The target is a probable chorismate pyruvate-lyase from Burkholderiaceae, and the binder is a helical miniprotein of 81 residues. All structures and binding effects described here are model predictions, so experiments might show something different.

Target sequence: MRMLFNAANAQWRVLPRPLFSAAQKNWLTRGGSLTQRLQTLGRVEVQVVREAVDFAWAGEAHCLKARARQRVWAREVLLLVEGEPFIAARSIAPLPASRGVWADIRQLHTRSLSELLYGGVIKRSALASRPIGKGDPLYHFIQRCFERAALRRDLTPPLSAAPVARRSIFMHAGQPLLVTECMLAALWLRLAEPNRQTG

Starting binder: MSEEDIFEILSELRSPETRELAREAFKKLPKLSPKIQKEYYDLIRNMIGSMSEEQRAELFKELMEGLDEYKEYEEEEEEEQ

Backbone model:
């Protein structure tokens, strides 16, 4: 029996921590396509910030069952809802797998990764989540995404709108793809707005 | 949290090991406020349907291990009021 890939560890929890709001807990744990869920809030656009051969971060190597400094193909995107960034996402696969089992990731361009992940025989680990602290690699990742996209970031959102992260591992033919999704302040602020449906 | 609520979750679990982890966690859950109990019951109920038995066991281990953290969070919120 093969061991399953696991996205959780001491920092990444399958059960969301109590400090997260009810909306945050719901969005951190609901399966299925994040892109489709965002579409209920408005028109969704994918902005590709970076695609490169890279090294897995220290915290990512375990998820790939890989040694330190595993070479990966990295795809980093913003998901925009009506022009505003709601998600910053990083997807990594072992470099050999990006030329084989996961090769279609390299052909996505501005299409959503969800087009590859749902509707097939791809299995997914449990979602795991964590808060994002200022010294955290994820905080710096978000900053770089905004800089490369020439966007301004609100650096001091209220706690109920603080960015939070989730991740999971998709498995296809024994090869992992780690997807990390940072849910940004704009999402939480949009969900907190009064009812706007009656115009 | 009612005995019927606990039984509903236990009946979906397939391994004795997973059921034992869940029972232990649910015995300790009443030490938390009713609000937190309800919140995590609802989360768990909505999550377990799509999980493998292995994932379910890890979930209940996390719940058991995190009870002190949840209690500390509640006490901090009360002190800040």
């Amino acid at each position: 029996m093969r061991m399953l890939f696991n996205a959780a560890n001491a920092q990444w929890r399958v059960l969301p921590r109590p400090l997260f709001s009810a909306a945050q807990k719901n969005w951190l744990t609901r399966g299925g396509s994040l892109t489709q869920r965002l579409q209920t809030l408005g028109r969704v656009e994918v902005q590709v910030v970076r695609e490169a051969v890279d090294f897995a971060w220290a915290g990512e190597a375990h998820c790939l069952k890989a040694r330190a400094r595993q070479r990966v193909w990295a795809r980093e995107v913003l998901l925009l809802v009506e022009g505003e960034p709601f998600i910053a996402a990083r997807s990594i696969a072992p470099l050999p797998a990006s030329r084989g089992v996961w090769a279609d990731i390299r052909q996505l361009h501005t299409r959503s990764l969800s087009e590859l992940l749902y509707g097939g025989v791809i299995k997914r680990s449990a979602l795991a989540s964590r808060p994002i602290g200022k010294g955290d690699p994820l905080y710096h990742f978000i900053q770089r995404c905004f800089e490369r996209a020439a966007l301004r970031r609100d650096l001091t959102p209220p706690l109920s709108a603080a960015p939070v992260a989730r991740r999971s591992i998709f498995m296809h033919a024994g090869q992992p793809l780690l997807v990390t999704e940072c849910m940004l302040a704009a999402l939480w602020l949009r969900l907190a707005e009064p009812n706007r449906q009656t115009g | 949290m009612s005995e019927e609520d606990i039984f509903e979750i236990l009946s979906e679990l397939r391994s004795p090991e997973t059921r034992e982890l869940a029972r232990e966690a649910f015995k300790k859950l009443p030490k938390l406020s009713p609000k937190i109990q309800k919140e995590y019951y609802d989360l768990i109920r909505n999550m377990i349907g799509s999980m493998s038995e292995e994932q379910r066991a890890e979930l209940f281990k996390e719940l058991m291990e995190g009870l002190d953290e949840y209690k500390e969070y509640e006490e901090e919120e009360e002190e800040e009021q």

The site on the target centers on a loop from R13 to L19, whose nonpolar V14, L15, P16 and P18 lie among arginines. Nearby are a helical stretch carrying K25, N26 and T29, the adjoining R30, and another loop from R124 to A126. The binder faces this surface with helices 3 and 4. Each variant is made from, and compared with, the best design so far, called the incumbent.

## Variant 1: Y73Q

Binder Y73, in helix 4, packs against target P18 and L19. The predicted effect of Y73Q on binding is negative. Glutamine only grazes target R17 and L19, probably because a slim polar side chain cannot cover proline and leucine as an aromatic ring does. Tyrosine stays.

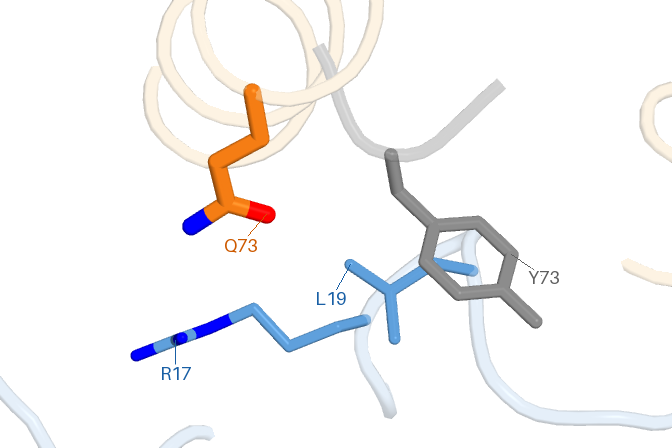
Y73Q near target R17 and L19, with the old side chain in gray, the new one in orange and target residues in blue. Only one of the repeated predictions is pictured each time, with dashes for its possible hydrogen bonds; the text follows the consensus of the predictions, so the two can differ.

## Variant 2: M47R

Binder M47, in helix 3, rests on target V14, L15 and T29. Binding-wise, the M47R variant is predicted to be severely impaired. Arginine hydrogen-bonds to the backbone of target T29 but gives up methionine's packing. A charged group seems a poor exchange on this largely nonpolar patch, and the incumbent stands.

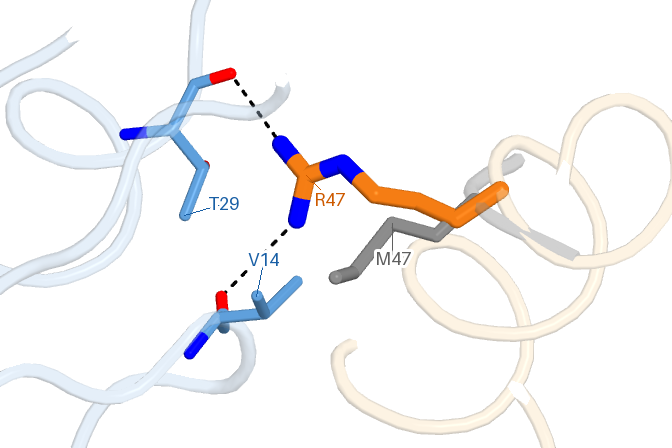
M47R with target V14 and T29.

## Variant 3: E62D

Binder E62, in helix 4, packs on target R13 and V14 and hydrogen-bonds to the backbone of V14 and L15. If the binder acquires E62D, the complex is expected to be more stable. Aspartate preserves these contacts and adds a salt bridge with target R13, while binder Q55 gains a hydrogen bond to the backbone of target S125. The shorter side chain may place its carboxylate better in this pose. The variant becomes the incumbent.

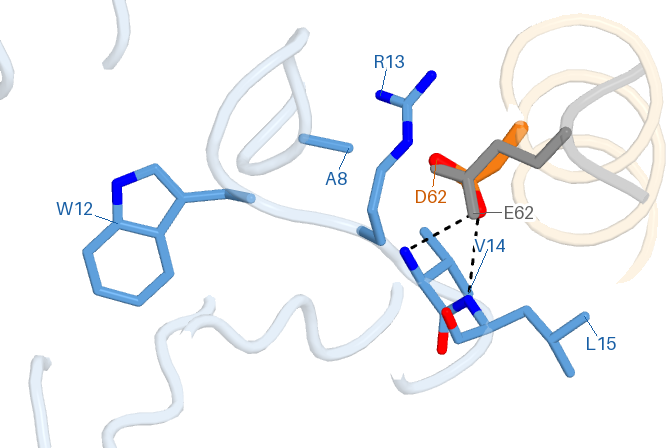
E62D beside target R13, V14 and L15.

## Variant 4: Q55A

Binder Q55, in helix 4, now hydrogen-bonds to the backbone of target R124 and S125 and packs on S125 and A126. Q55A has a strongly negative computed effect on binding. Alanine keeps only the contact with A126. The likely cost is the loss of the amide, since a methyl group can neither reach as far nor bond to the loop's backbone. Glutamine is retained.

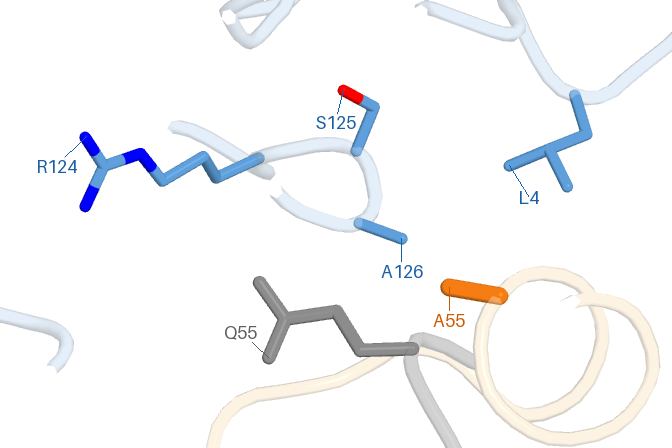
Q55A facing target R124, S125 and A126.

## Variant 5: E58A

Binder E58, a helical turn further on, packs on target A126 and hydrogen-bonds to its backbone. In predicted binding, the E58A variant is essentially unchanged. Alanine merely brushes target M3, N6, V14 and A126. Glutamate's hydrogen bond may gain little over bonding to water, a reminder that contacts differ in worth. With no clear gain, E58 stays.

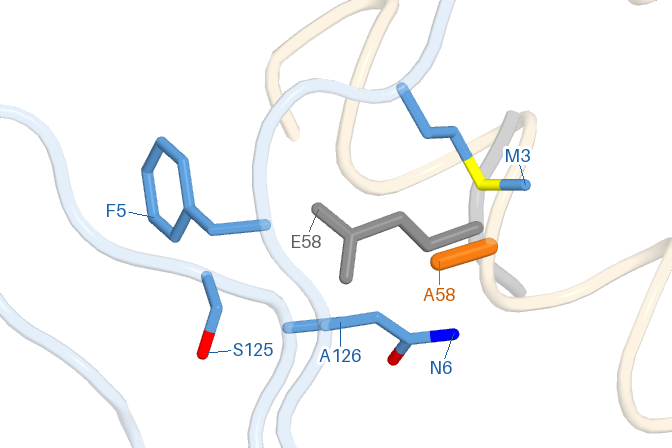
E58A among target M3, N6 and A126.

## Variant 6: L43I and L59E

Binder L43, in helix 3, packs on target P16 and K25, and binder L59, in helix 4, on target V14 and L15. With L43I and L59E, the modelled complex is much less stable. The pose shifts: I43 meets target L15, P16 and T29, and E59 bonds to the backbone of V14 and L15. Meanwhile binder Q55 loses its backbone hydrogen bonds, and M47 leaves target T29. The new charge may pull the binder out of register, although the branched isoleucine could also contribute. Neither substitution is kept.

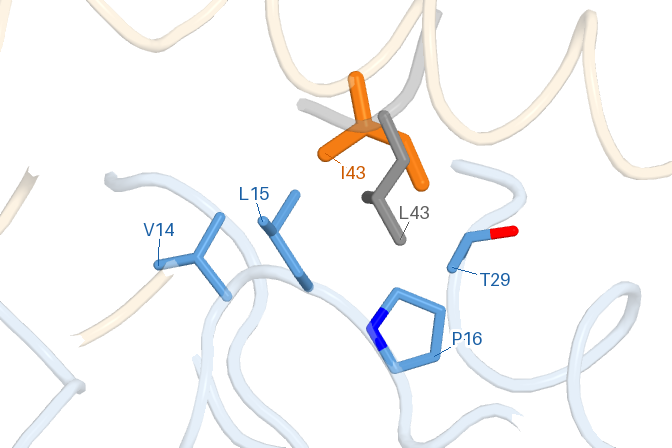
L43I with target V14, L15, P16 and T29.

## Variant 7: E58N and Y73M

These substitutions replace binder E58, which bonds to target A126, and binder Y73, which covers target P18 and L19. Their joint effect on binding is predicted to be strongly negative. N58 barely reaches target N6, and M73 holds L19 but not P18. Given the earlier results at these positions, the missing ring is the likelier cause, though neither change is tested alone. The incumbent remains.

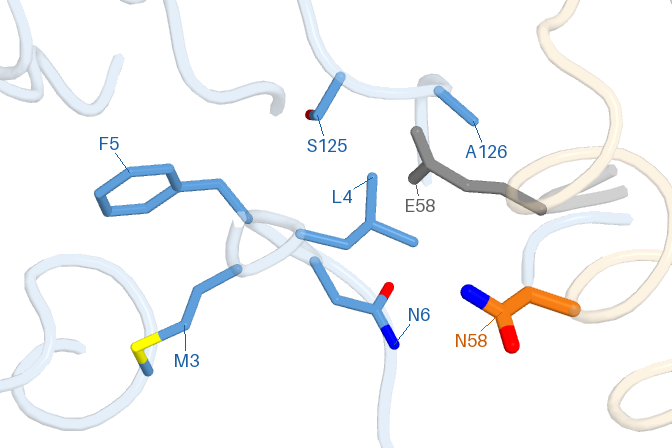
E58N near target N6, S125 and A126.

## Variant 8: Y40E and E69L

Binder Y40, in helix 3, packs on target L15 and P18 and hydrogen-bonds to the backbone of P16. Binder E69, in helix 4, forms a salt bridge with target R17. The variant carrying Y40E and E69L is greatly impaired in predicted binding. It has no reliable docked arrangement, so new contacts cannot be assigned. Placing a charge beside nonpolar residues and removing an arginine's partner are both plausible causes. Both substitutions are discarded.

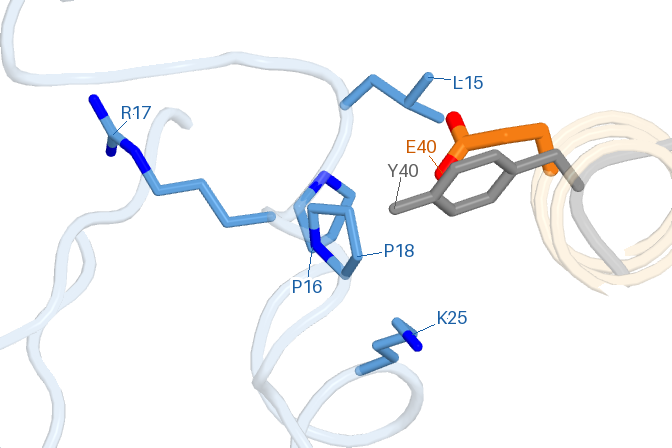
Y40E, overlaid on the incumbent's pose, with target L15, P16 and P18.

## Variant 9: Y40T and D62E

Y40T removes the binder ring lying on target L15 and P18. D62E returns the starting glutamate in place of the aspartate paired with target R13. Assuming the binder acquires both, the complex is predicted to be more stable.

T40 makes no persistent target contact, while E62 packs on target V14 and bonds to the backbone of L15. The binder settles into a different pose, in which its N46 hydrogen-bonds to target T29 and the backbone of N26 and packs on R30. Binder Y70 now covers target L15 and bonds to the backbone of P16, as Y40 once did. Removing the bulky ring probably makes room for this arrangement. The variant becomes the incumbent, with Y40T as its only difference from the start.

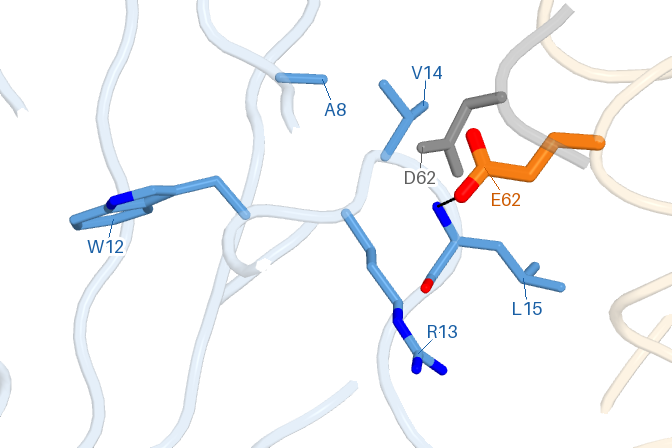
D62E beside target R13, V14 and L15.

## Variant 10: E69D

In the present pose, binder E69 forms a salt bridge with target R13 and packs on P18. The computed effect of E69D on binding is about neutral. Aspartate loses the bridge and only skims P18. That ion pair appears to contribute little, as is common where water competes for the charges. The incumbent keeps E69.

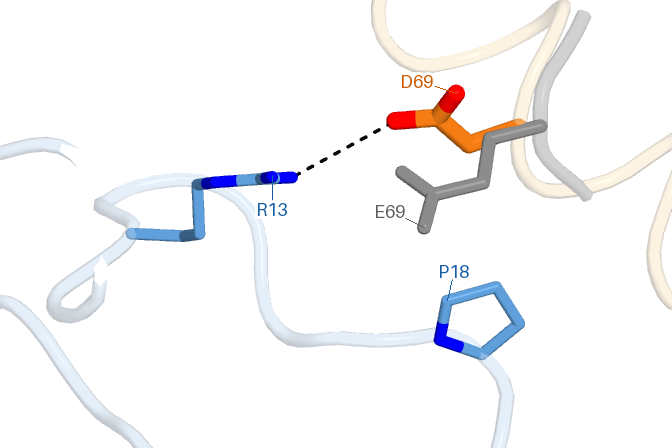
E69D with target R13 and P18.

## Variant 11: T18V and K31Q

Binder T18 and K31 lie in helix 2, and neither has a lasting contact with the target. As modelled, binding of the T18V and K31Q variant is badly impaired. The new residues also stay off the target, yet binder N46 loses its hydrogen bonds and E39 its salt bridge with target K25. Local contacts do not explain this, and an indirect effect on the binder's helices is only a possibility. The pair is dropped.

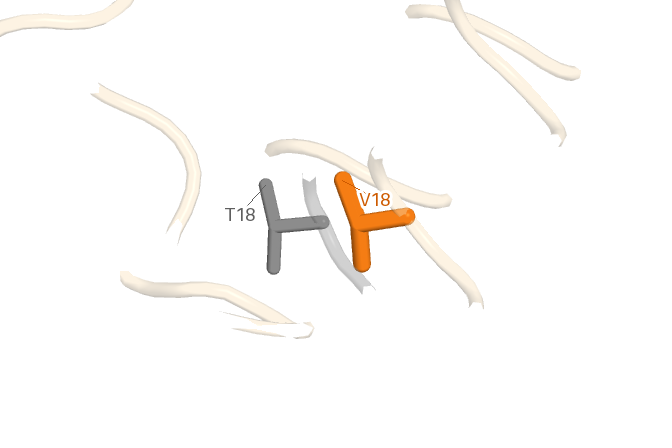
T18V, with no target residue close enough to be drawn.

## Variant 12: G66N

Binder G66, in helix 4, makes only glancing contact with target L15. With G66N in place, the complex is expected to be less stable. Asparagine packs on and hydrogen-bonds to target R13, but binder N46 loses its bonds to target N26 and T29. A side chain here may hinder the close approach that glycine allows, costing more than the new contact returns. Glycine stays.

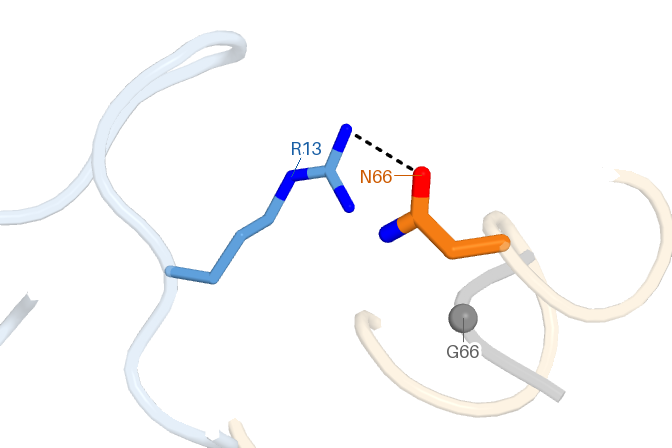
G66N next to target R13.

## Variant 13: M51A and G66N

Binder M51, in the loop between helices 3 and 4, lightly touches target V14 and A126, while G66 sits by target L15. Together, M51A and G66N have a strongly negative predicted effect on binding. A51 packs on A126, N66 only brushes R13 and L15, and binder Y70 loses target R17. The penalty exceeds that of G66N alone, suggesting that methionine's bulk is useful. The incumbent is retained.

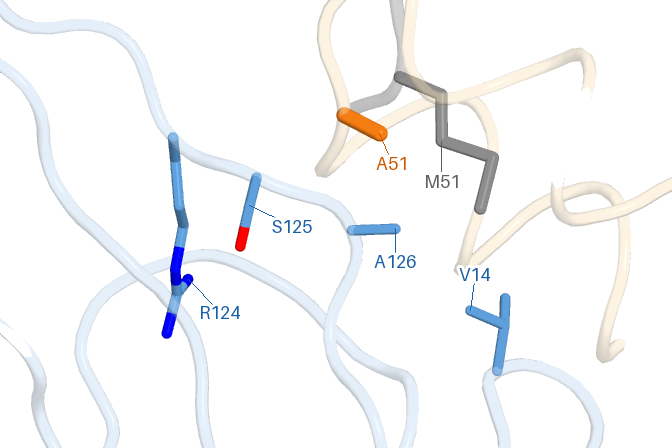
M51A with target V14, S125 and A126.

## Variant 14: L43R and N46D

Binder L43 packs on target P16, and N46 engages target N26, T29 and R30. The L43R and N46D variant is predicted to bind far more weakly. No dependable pose emerges. Arginine brings charge to a nonpolar contact, and aspartate lacks asparagine's hydrogen-bond donor, so either could be responsible. Neither is carried forward.

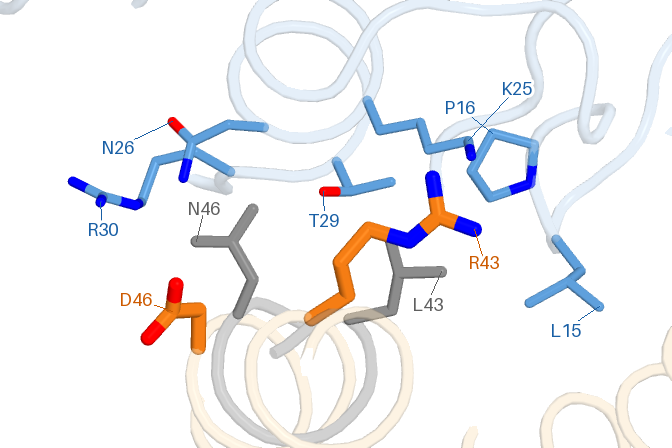
L43R and N46D, overlaid on the incumbent's pose, with target P16, K25, N26, T29 and R30.

## Variant 15: L43R

Here the binder leucine on target P16 is replaced alone. If the binder acquires L43R, the computed complex is much less stable. Again there is no well-defined pose, so this substitution suffices to disrupt the modelled interface. Arginine probably fits badly against the proline and may be repelled by nearby target K25. Leucine stays.

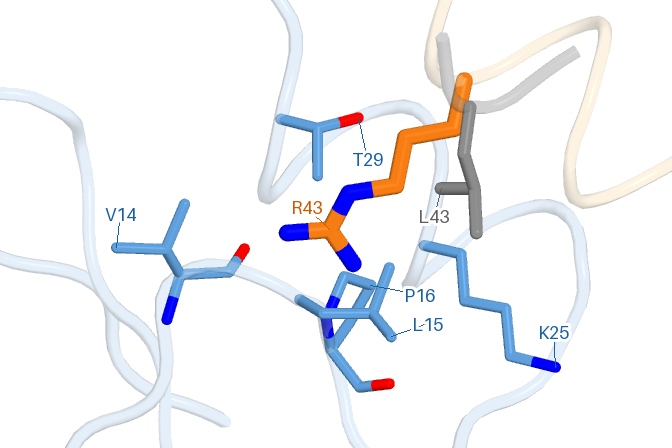
L43R, overlaid on the incumbent's pose, with target L15, P16 and K25.

## Variant 16: M51A

This variant shortens only binder M51, with its light contacts to target V14 and A126. The effect of M51A on predicted binding is negative. Alanine has no consistent target contact, binder M47 loses V14, and Q55 loses its packing on A126. Methionine may therefore support its neighbors more than it grips the target, and it is kept.

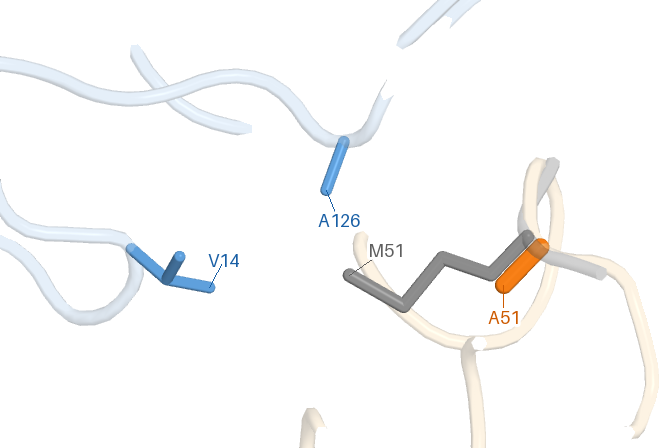
M51A near target V14 and A126.

## Variant 17: N46D and M51Y

Binder N46 hydrogen-bonds to target N26 and T29, while M51 lies loosely against target V14 and A126. Binding is computed to be impaired in the N46D and M51Y variant. D46 scarcely touches N26, Y51 grazes target T29 and L127, and binder E39 loses its salt bridge with target K25. Aspartate's inability to donate a hydrogen bond to a backbone carbonyl is a plausible reason, but tyrosine's share is unknown. The incumbent stands.

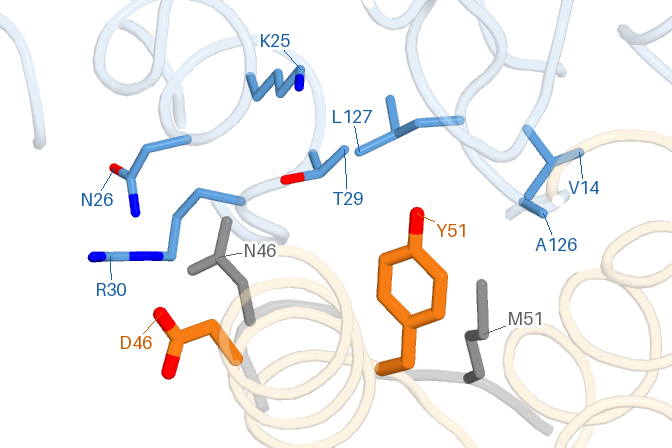
N46D and M51Y with target N26, T29, R30 and L127.

## Variant 18: E39K and Q55I

Binder E39, in helix 3, pairs with target K25, and Q55 bonds to the backbone of target R124 and packs on A126. With E39K and Q55I, the complex is predicted to be far less stable. K39 makes no sustained contact, I55 packs on S125 and A126 without hydrogen bonding, and binder N46 loses its contacts. Like-charge repulsion and loss of the amide may both contribute, the latter echoing Q55A. Neither substitution is adopted.

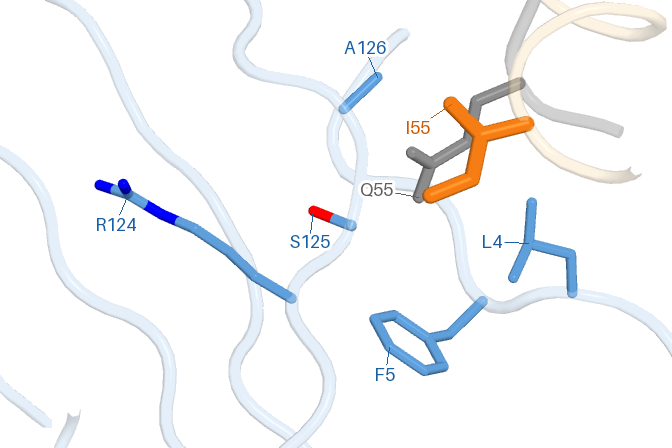
Q55I facing target R124, S125 and A126.

## The final design

The best design overall is variant 9: MSEEDIFEILSELRSPETRELAREAFKKLPKLSPKIQKETYDLIRNMIGSMSEEQRAELFKELMEGLDEYKEYEEEEEEEQ

Its interface is modelled with confidence, and it is predicted to bind far better than the starting binder. Because position 62 has returned to glutamate, that comparison isolates Y40T, a substitution whose new side chain has no steady hold on the target.

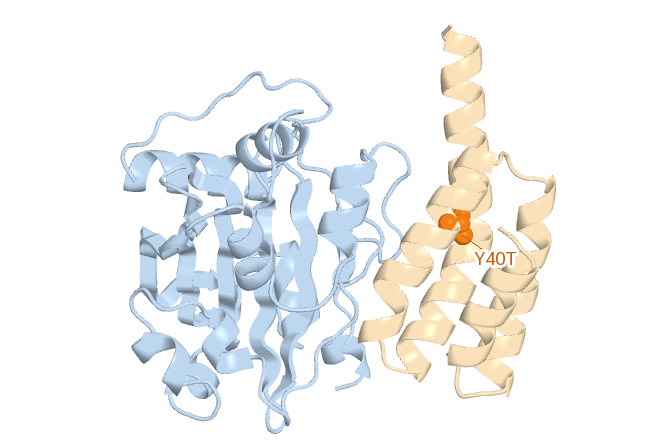
The final complex, with the target in pale blue, the binder in pale orange and the side chain that differs from the start as orange spheres.

## What the target asks of a binder

The predictions favor nonpolar cover for the target's V14 to L19 stretch: leucine at binder position 43, methionine at 47 and tyrosine at 73. Binder L63 and Y70 also pack there, although neither is varied. Around this core, the models favor side chains that hydrogen-bond to the target's backbone, namely glutamine at 55, an acidic residue at 62 and probably asparagine at 46. Binder E39 complements target K25, though its contribution is not isolated.

The favored pose also has threonine rather than tyrosine at binder position 40, glycine at 66 and methionine at 51, whereas alanine at 58 and aspartate at 69 are each tolerated. The predictions argue against arginine at 43 or 47, against removing the amide at 55 or the ring at 73, and against adding a local contact at the expense of the fit of the whole binder.